# Editing a nanobody against a Clostridium DUF3846 protein

The target, from a DUF3846 domain-containing protein of Clostridium: MNVIVVKTNDTYQIVNINNDYRELQNIVGGLIEPVHPTIAYQTEMLLPGTLFIVDEEGLLKEKALNKFGTVLYNGNALNYYPIVGDLILIAETIHMEDFRGLTDEEIDQFKVRLKAFGIKEVSTDGKED

The starting binder, a nanobody of 123 residues: QVQLVESGGGMVQPGGSLRLSCAASGFTSWDYRSHWVRRAPGKGPEWVSTISSFQDTTYYADSVKGRFTISRDNAKNTLYLQMNSLKPEDTALYYCAKSGYGALFDVGEYDYWGQGTQVTVSS

Modelled complex:
């Protein structure tokens, strides 16, 4: 399945992985927490049926700020809750019973949003060529 | 619409045990962290325990470690607090609460609260 990894260094990468929680854990560097920020759907920054995953202990581990994730979570709210660490853009099944990969259309739409936010793409196939 | 309802409080002697329950409605199984908070007579709220939203990682205040156990049954949408080796200082009104990602152990950051269930530990 294809997912988008948004890193704390303002880069993103499209990664093909198995649908296995351990692969998600390896990417975020800890146990996973799925996040459905209401504001991100209202502002159309997250697509319907999509969410993000982070390390559930990222704040306790004092991981670096994820600027894109922090905007997704807070929008323009007065309260500020930092999202930290590398973040996975992913989708869920209709009944929210499991994760699924992003479709090509979902990936294309997220690329527009990431580019508009100044997040630079890096490739897995050509590394950073 | 969301609702949290605690139950299982009561009177118990020192060294006794109680199991608190919190029935949740209007929540999905992985959207919120769940907490137990207590308020002793004449005191402010004190964080007791947290369980994470998805992978069930548990956290405890030092005053209750080794005596209290938080757990969750997602099929019943119910949070539990098993309290063993109870002491008079555990006497309080016990609340369940729910929060999003950004609220660590700071009770001021919790979004949803129940009404509380009384626990009284006395001879």

The site centres on the target's stretch from L31 to H36 and its neighbour from V54 to L60, which carry the acidic E33, E56 and E57. Target Y21, Q25, Y73, Y81 to V84, M96 and F99 complete the surface. The nanobody meets it with its three binding loops, CDR1, CDR2 and CDR3.

All structures and effects on binding here are computed predictions, not laboratory measurements. Numbering runs sequentially along each chain, without an antibody scheme. Each design is made from, and compared with, the best one so far, called the parent sequence.

## Design 1: D31T/F105Q

How does D31T/F105Q affect the thermodynamic favourability of binding? It is predicted to go down sharply.

In the parent sequence, D31 in CDR1 rests against target H36 and hydrogen-bonds to it, while F105 in CDR3 covers target L60. Threonine lacks the carboxylate that suits a histidine, and glutamine is a polar partner for a leucine. Either could matter, but the variant has no reliable modelled placement to inspect.

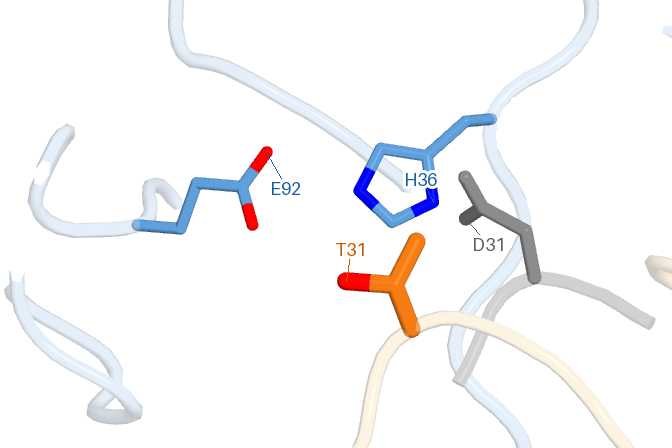
D31T beside target H36 and E92, with the old side chain in gray, the new one in orange and target residues in blue. Dashes in these pictures mark polar contacts in a single prediction; the text counts only contacts that most of the models share.

## Design 2: W30L/S52R

How does binding shift, if at all, with W30L/S52R? Predicted binding shifts far downward.

The binder's W30 in CDR1 spreads over target P34, H36, M96 and F99, and its S52 in CDR2 hydrogen-bonds to target E56. Leucine offers less surface than tryptophan. Arginine complements a glutamate in charge, but may be too long for a serine's place. These are inferences, since the new contacts are uncertain.

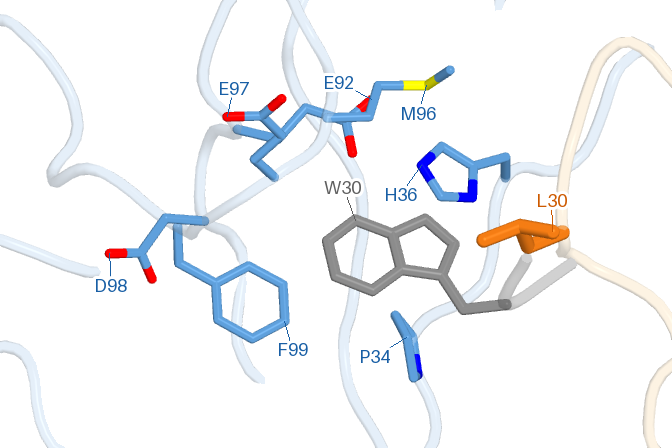
W30L, laid onto the parent's pose, with target P34, H36, M96 and F99.

## Design 3: G100M/Y101T

Which binds more strongly, G100M/Y101T or the parent sequence? The parent sequence is predicted to.

Y101 in CDR3 lies against target E33, V54, E56, L59 and I83, with hydrogen bonds to the backbone of target D55 and from its own backbone to target Y73. Threonine touches only target Y73 and I83, and binder L104 loses target L59. The new M100 leans on target Y73, which glycine hardly reaches, but apparently this does not make up the difference.

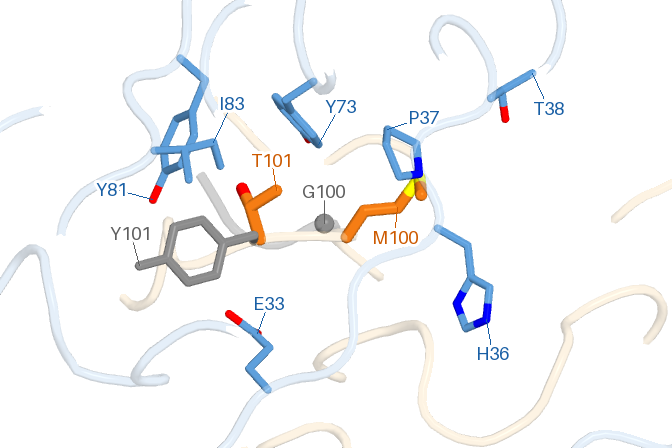
Y101T and G100M among target E33, H36, Y73, Y81 and I83.

## Design 4: W30M/F54S

Does W30M/F54S reduce the binder's affinity? Yes, computed affinity falls steeply.

F54 in CDR2 sits on a largely hydrophobic patch of target Y21, I32, P34 and F99, and binder W30 shares the last two. The edits trade both rings for a flexible chain and a small polar group, which plausibly leaves the patch uncovered. No dependable bound arrangement emerges.

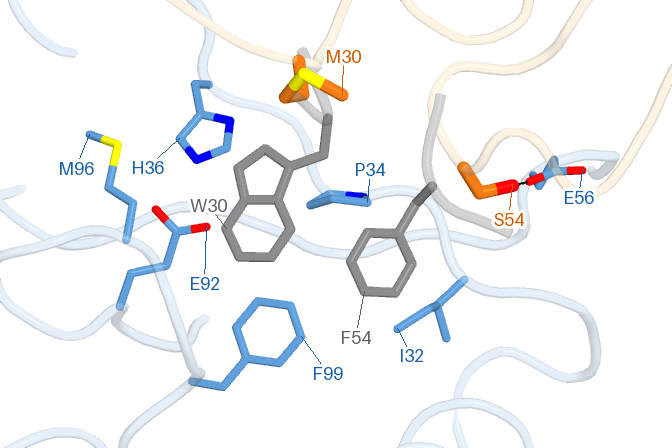
W30M and F54S near target I32, P34, H36, M96 and F99.

## Design 5: W30F/Y101I

What does W30F/Y101I do to the favourability of binding? It goes up in the prediction, and this design becomes the parent sequence.

The binder's F30 only grazes target M96, giving up tryptophan's broad contact. Its I101 keeps target E33 and I83 and the backbone hydrogen bond to target Y73, and adds target V35, a natural partner for a branched hydrocarbon. It loses target V54, D55, E56 and L59, and binder L104 also leaves L59. The contacts do not explain the gain, and neither edit can be credited alone.

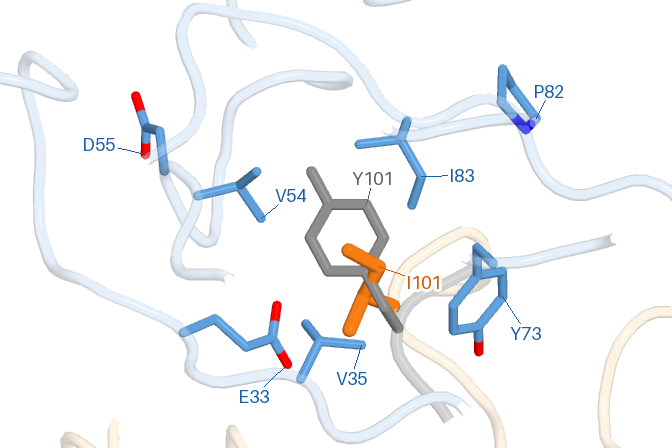
Y101I with target E33, V35, V54, D55, Y73 and I83.

## Design 6: D31F/E109L

Can you tell me how binding shifts with D31F/E109L? It is expected to shift a long way down.

Binder D31 now touches target V35 and H36 and hydrogen-bonds to both the backbone and side chain of H36, which a phenyl ring cannot do. E109 in CDR3 rests on target Y81 and bonds to it through its own backbone. Leucine could in principle do the same, but the variant's position is too uncertain to tell.

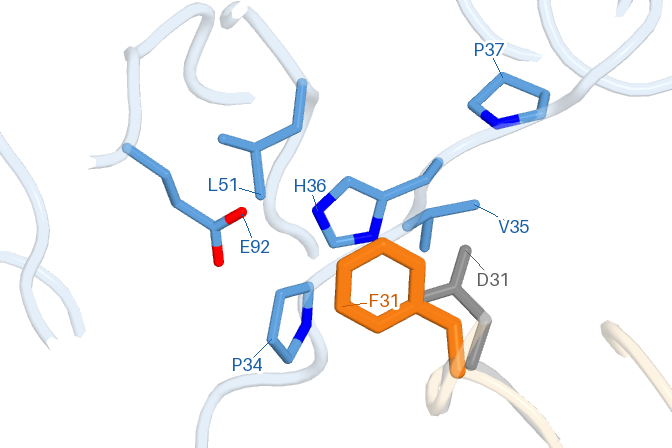
D31F, overlaid on the parent's pose, near target P34, V35, H36 and P37.

## Design 7: S52T/I101Y

Set against the parent sequence, how does S52T/I101Y rank? The variant is predicted to bind more strongly. It becomes the parent sequence, carrying W30F/S52T with tyrosine restored at 101.

The binder's T52 keeps serine's hydrogen bond to target E56 and now also presses against that residue, probably through its extra methyl group. Binder Y101 retains isoleucine's contacts and reaches target V54 and L59 too, while the side chain of binder E109 gains a hydrogen bond to target Y81. A closer fit may explain the gain, though each edit's share is unknown.

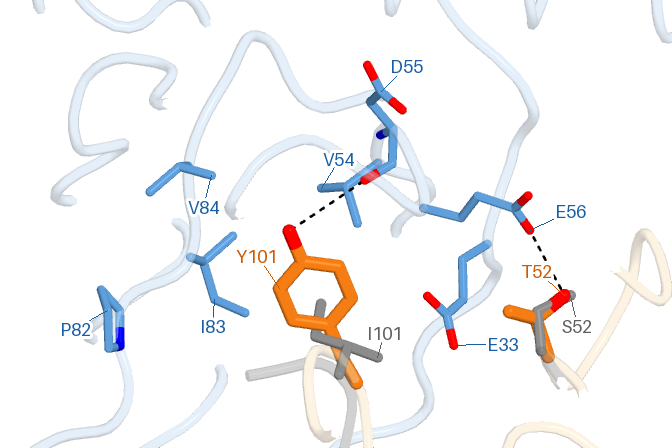
I101Y and S52T with target E33, V54, D55, E56 and I83.

## Design 8: Q55A/G102E

Does Q55A/G102E lower affinity for the target? Yes, predicted affinity decreases greatly.

Q55 in CDR2 lies along target L31 and I32, hydrogen-bonding to target Q25 and the I32 backbone. Alanine's methyl group cannot form such bonds. G102 in CDR3 bonds through its backbone to target Y81, where glutamate would add bulk and charge. Both edits are plausible causes, and the complex cannot be modelled with confidence.

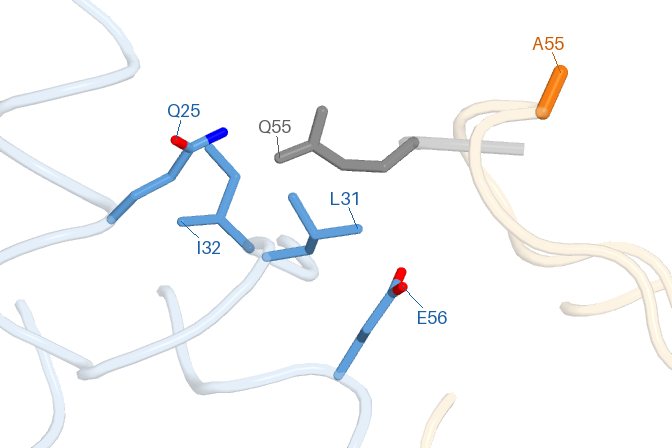
Q55A, placed on the parent's pose, with target Q25, L31, I32 and E56.

## Design 9: D31Y/Q55N

How is the favourability of binding affected by D31Y/Q55N? It is computed to drop substantially.

The binder's Y31 touches target P34 and H36 and finds a hydrogen bond to target E92, but aspartate's bonds to target H36 are gone. Binder N55 keeps target L31 and the bond to the target's I32 backbone, yet stops packing against I32 and bonds to target E56 instead of Q25. The new hydrogen bonds seem to be poor substitutes for the old.

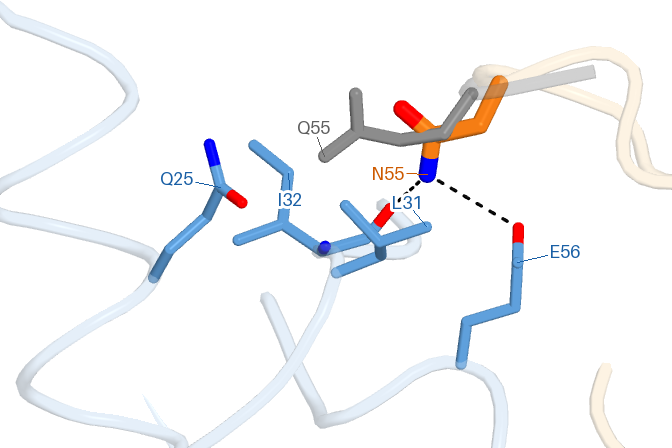
Q55N beside target Q25, L31, I32 and E56.

## Design 10: T52G/E109G

Does binding shift with T52G/E109G, and which way? Modelled binding shifts strongly downward.

Glycine removes the side chains with which binder T52 holds target E56 and binder E109 holds target Y81, each by hydrogen bonding and packing. It may also loosen both loops. With no trustworthy structure for the variant, these effects cannot be separated.

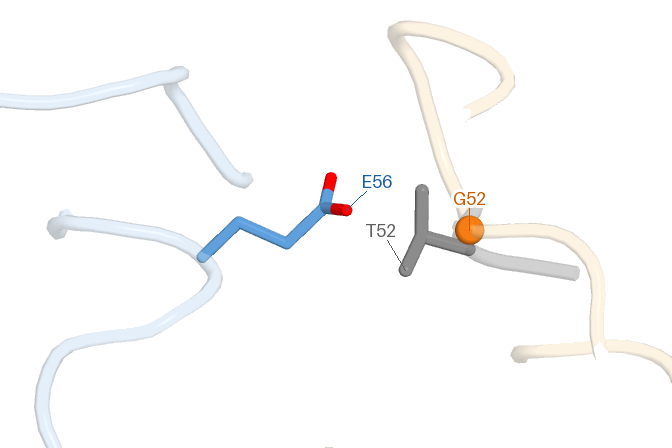
T52G next to target E56.

## Design 11: F54Y/Y101L

Which is the stronger binder, F54Y/Y101L or the parent sequence? The prediction favours the parent sequence by a wide margin.

Binder Y54 stays on target I32, P34 and F99 but loses target Y21, perhaps because its hydroxyl fits the patch poorly. Binder L101 keeps target E33, V35 and V54 and its backbone bond to target Y73, which it now also lies against, but gives up target L59 and I83. Binder E109 parts from target Y81 as well, so the cost may extend along CDR3.

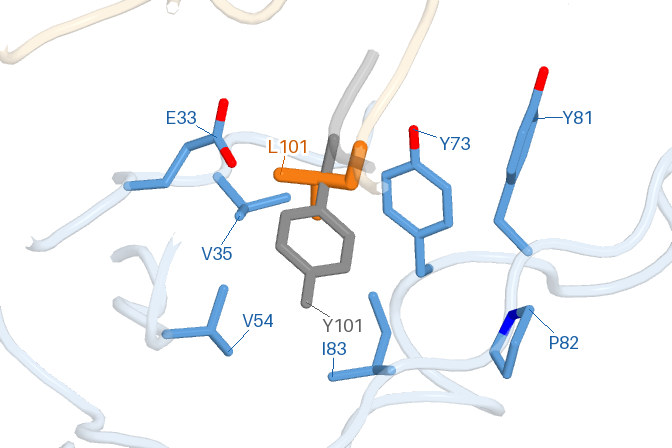
Y101L among target E33, V35, V54, Y73, Y81 and I83.

## Design 12: D31M/Q55L

Is affinity reduced by D31M/Q55L? Yes, a large decrease is predicted.

Both edits put nonpolar side chains where the binder has hydrogen bonds, from D31 to target H36 and from Q55 to target Q25 and the I32 backbone. Hydrophobic contact probably cannot replace them, although where this variant would sit is unclear.

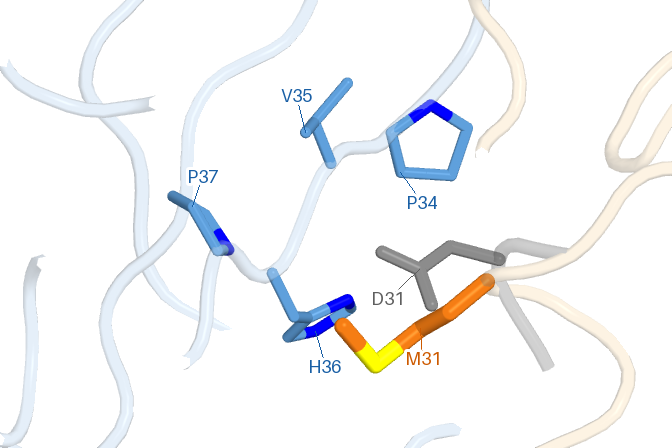
D31M, superimposed on the parent's pose, with target P34, V35, H36 and P37.

## Design 13: T52G/E109A

What happens to the thermodynamic favourability of binding with T52G/E109A? It goes far down in the prediction.

Binder G52 scarcely reaches target E56, and binder A109 has no lasting contact with the target, whereas glutamate holds target Y81. Binder Y59 gains some packing against target E57, apparently too little to compensate. As in design 10, the result suggests that at least one of the removed side chains matters.

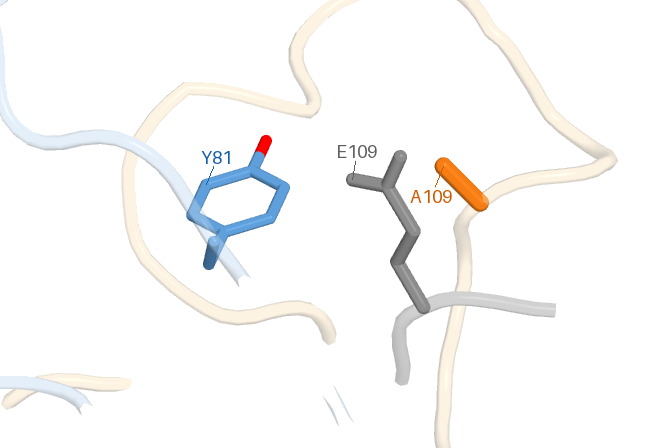
E109A next to target Y81.

## Design 14: T52Y/S53G

Could you say how binding shifts, if at all, with T52Y/S53G? It is predicted to shift steeply downward.

The neighbouring CDR2 residues T52 and S53 hydrogen-bond to target E56 and E33 respectively, pairing small hydroxyl groups with carboxylates. Tyrosine carries its hydroxyl much farther out, and glycine has none. Both bonds may be lost, though no convincing complex is available to show it.

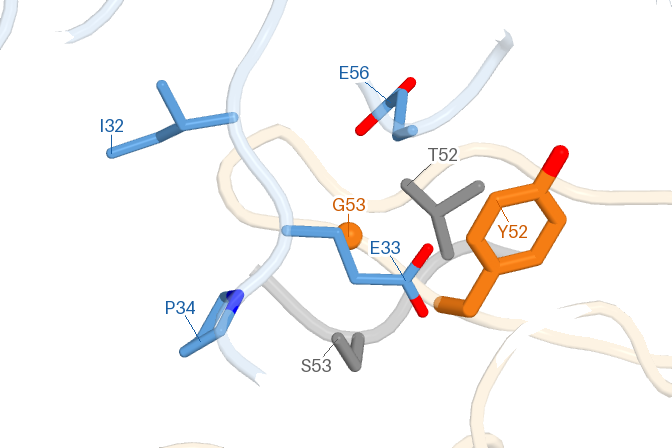
T52Y and S53G with target I32, E33, P34 and E56.

## Design 15: Y59H/G102D

How does Y59H/G102D rank against the parent sequence? The parent sequence is expected to bind much more strongly.

Y59 in CDR2 hydrogen-bonds to target E57 and leans on target L60, a span that histidine may be too short to cover. Aspartate at binder position 102, like glutamate earlier, could crowd the backbone's approach to target Y81 and brings negative charge to an already acidic site. The variant's own contacts remain unresolved.

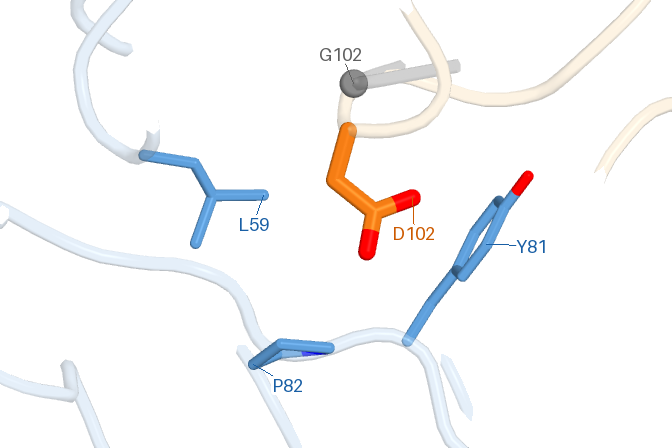
G102D near target L59, Y81 and P82.

## Design 16: D31I/T57V

Does D31I/T57V weaken affinity for the target? Yes, modelled affinity is far lower.

Valine resembles T57 of CDR2 in shape but lacks the hydroxyl that bonds to target E56. Isoleucine likewise cannot copy the bonds from binder D31 to target H36. Lost polar pairing is a reasonable inference, though the variant is not placed reliably.

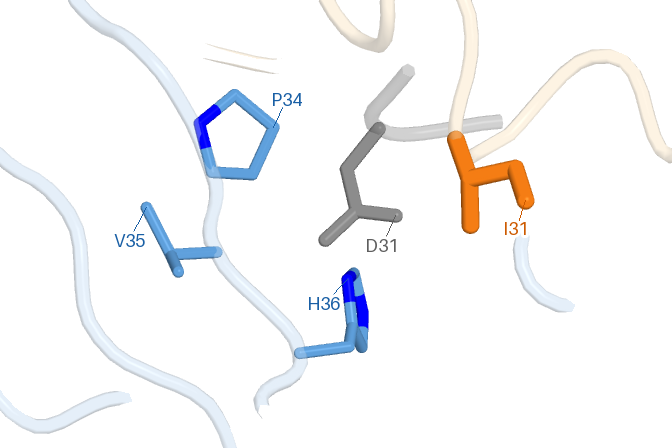
D31I beside target P34, V35 and H36.

## Design 17: Y59I/G100V

How does the favourability of binding respond to Y59I/G100V? It is predicted to fall heavily.

Isoleucine at binder position 59 might still meet target L60, but cannot make tyrosine's hydrogen bond to target E57. Binder G100 only brushes target Y73, so any value in that glycine may lie in the shape it allows CDR3. The modelled complex is too doubtful to test either idea.

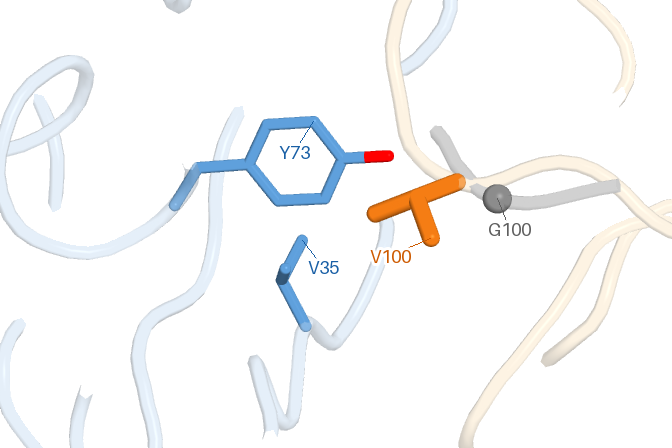
G100V with target V35 and Y73.

## Design 18: D56G/E109L

Which way, if either, does D56G/E109L shift binding? The computed shift is large and downward.

D56 in CDR2 has no persistent target contact, so glycine there would presumably act through the loop's shape. Leucine at binder position 109 removes the carboxylate that bonds to target Y81. That is the more direct explanation, but it is not isolated, and the variant has no well-defined placement.

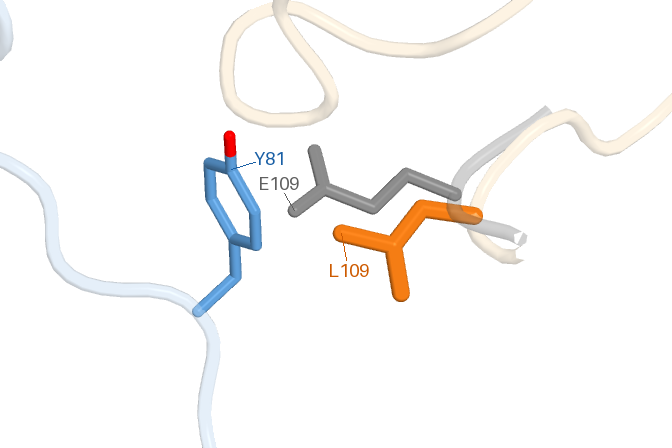
E109L, laid over the parent's pose, beside target Y81.

## What does this target want from a binder?

The best overall is design 7, which differs from the start by W30F/S52T and is predicted to bind far better. Its modelled interface carries moderate confidence.

Its sequence: QVQLVESGGGMVQPGGSLRLSCAASGFTSFDYRSHWVRRAPGKGPEWVSTITSFQDTTYYADSVKGRFTISRDNAKNTLYLQMNSLKPEDTALYYCAKSGYGALFDVGEYDYWGQGTQVTVSS

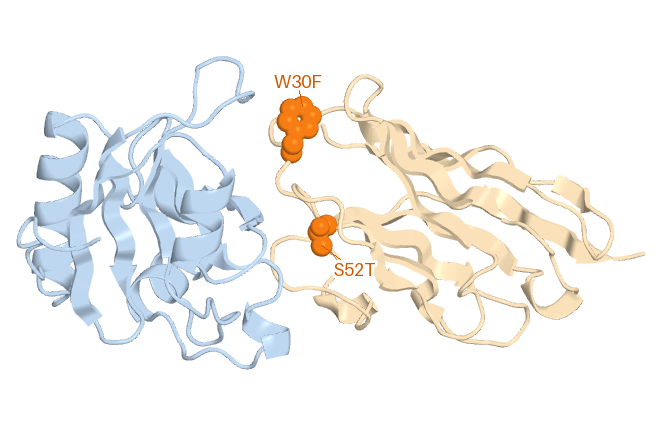
The whole final complex, with the target in pale blue, the binder in pale orange and the side chains that differ from the start as orange spheres.

The predictions favour a binder that gives the target's acidic residues well-placed partners. Binder R33 forms a salt bridge with target E33 and bonds to the backbone of target E56. Small hydroxyl side chains surround these glutamates, with binder S53 on target E33 and binder T52 and T57 on target E56, while binder Y59 reaches target E57. Elsewhere, the favoured polar partners are aspartate at binder position 31 for target H36, glutamine at 55 for target Q25 and I32, and glutamate at 109 for target Y81. The backbone of binder G102 and A103 also bonds to that tyrosine.

For the hydrophobic surfaces, the predictions favour binder F54 on target Y21, I32, P34 and F99, binder L104 on target L60, and binder Y101 among target V35, V54, L59 and I83. Isoleucine at 101 also appears in an improved design. Phenylalanine at binder position 30 belongs to both improved designs, although its contacts do not show why.

The changes to avoid are nonpolar replacements for the hydrogen-bonding side chains, glycine or bulky residues at 52, larger residues at 100, and acidic ones at 102. Every design that replaces binder D31, F54, Q55 or E109 has much weaker predicted binding. Because the edits all come in pairs, each preference at a single position remains an inference.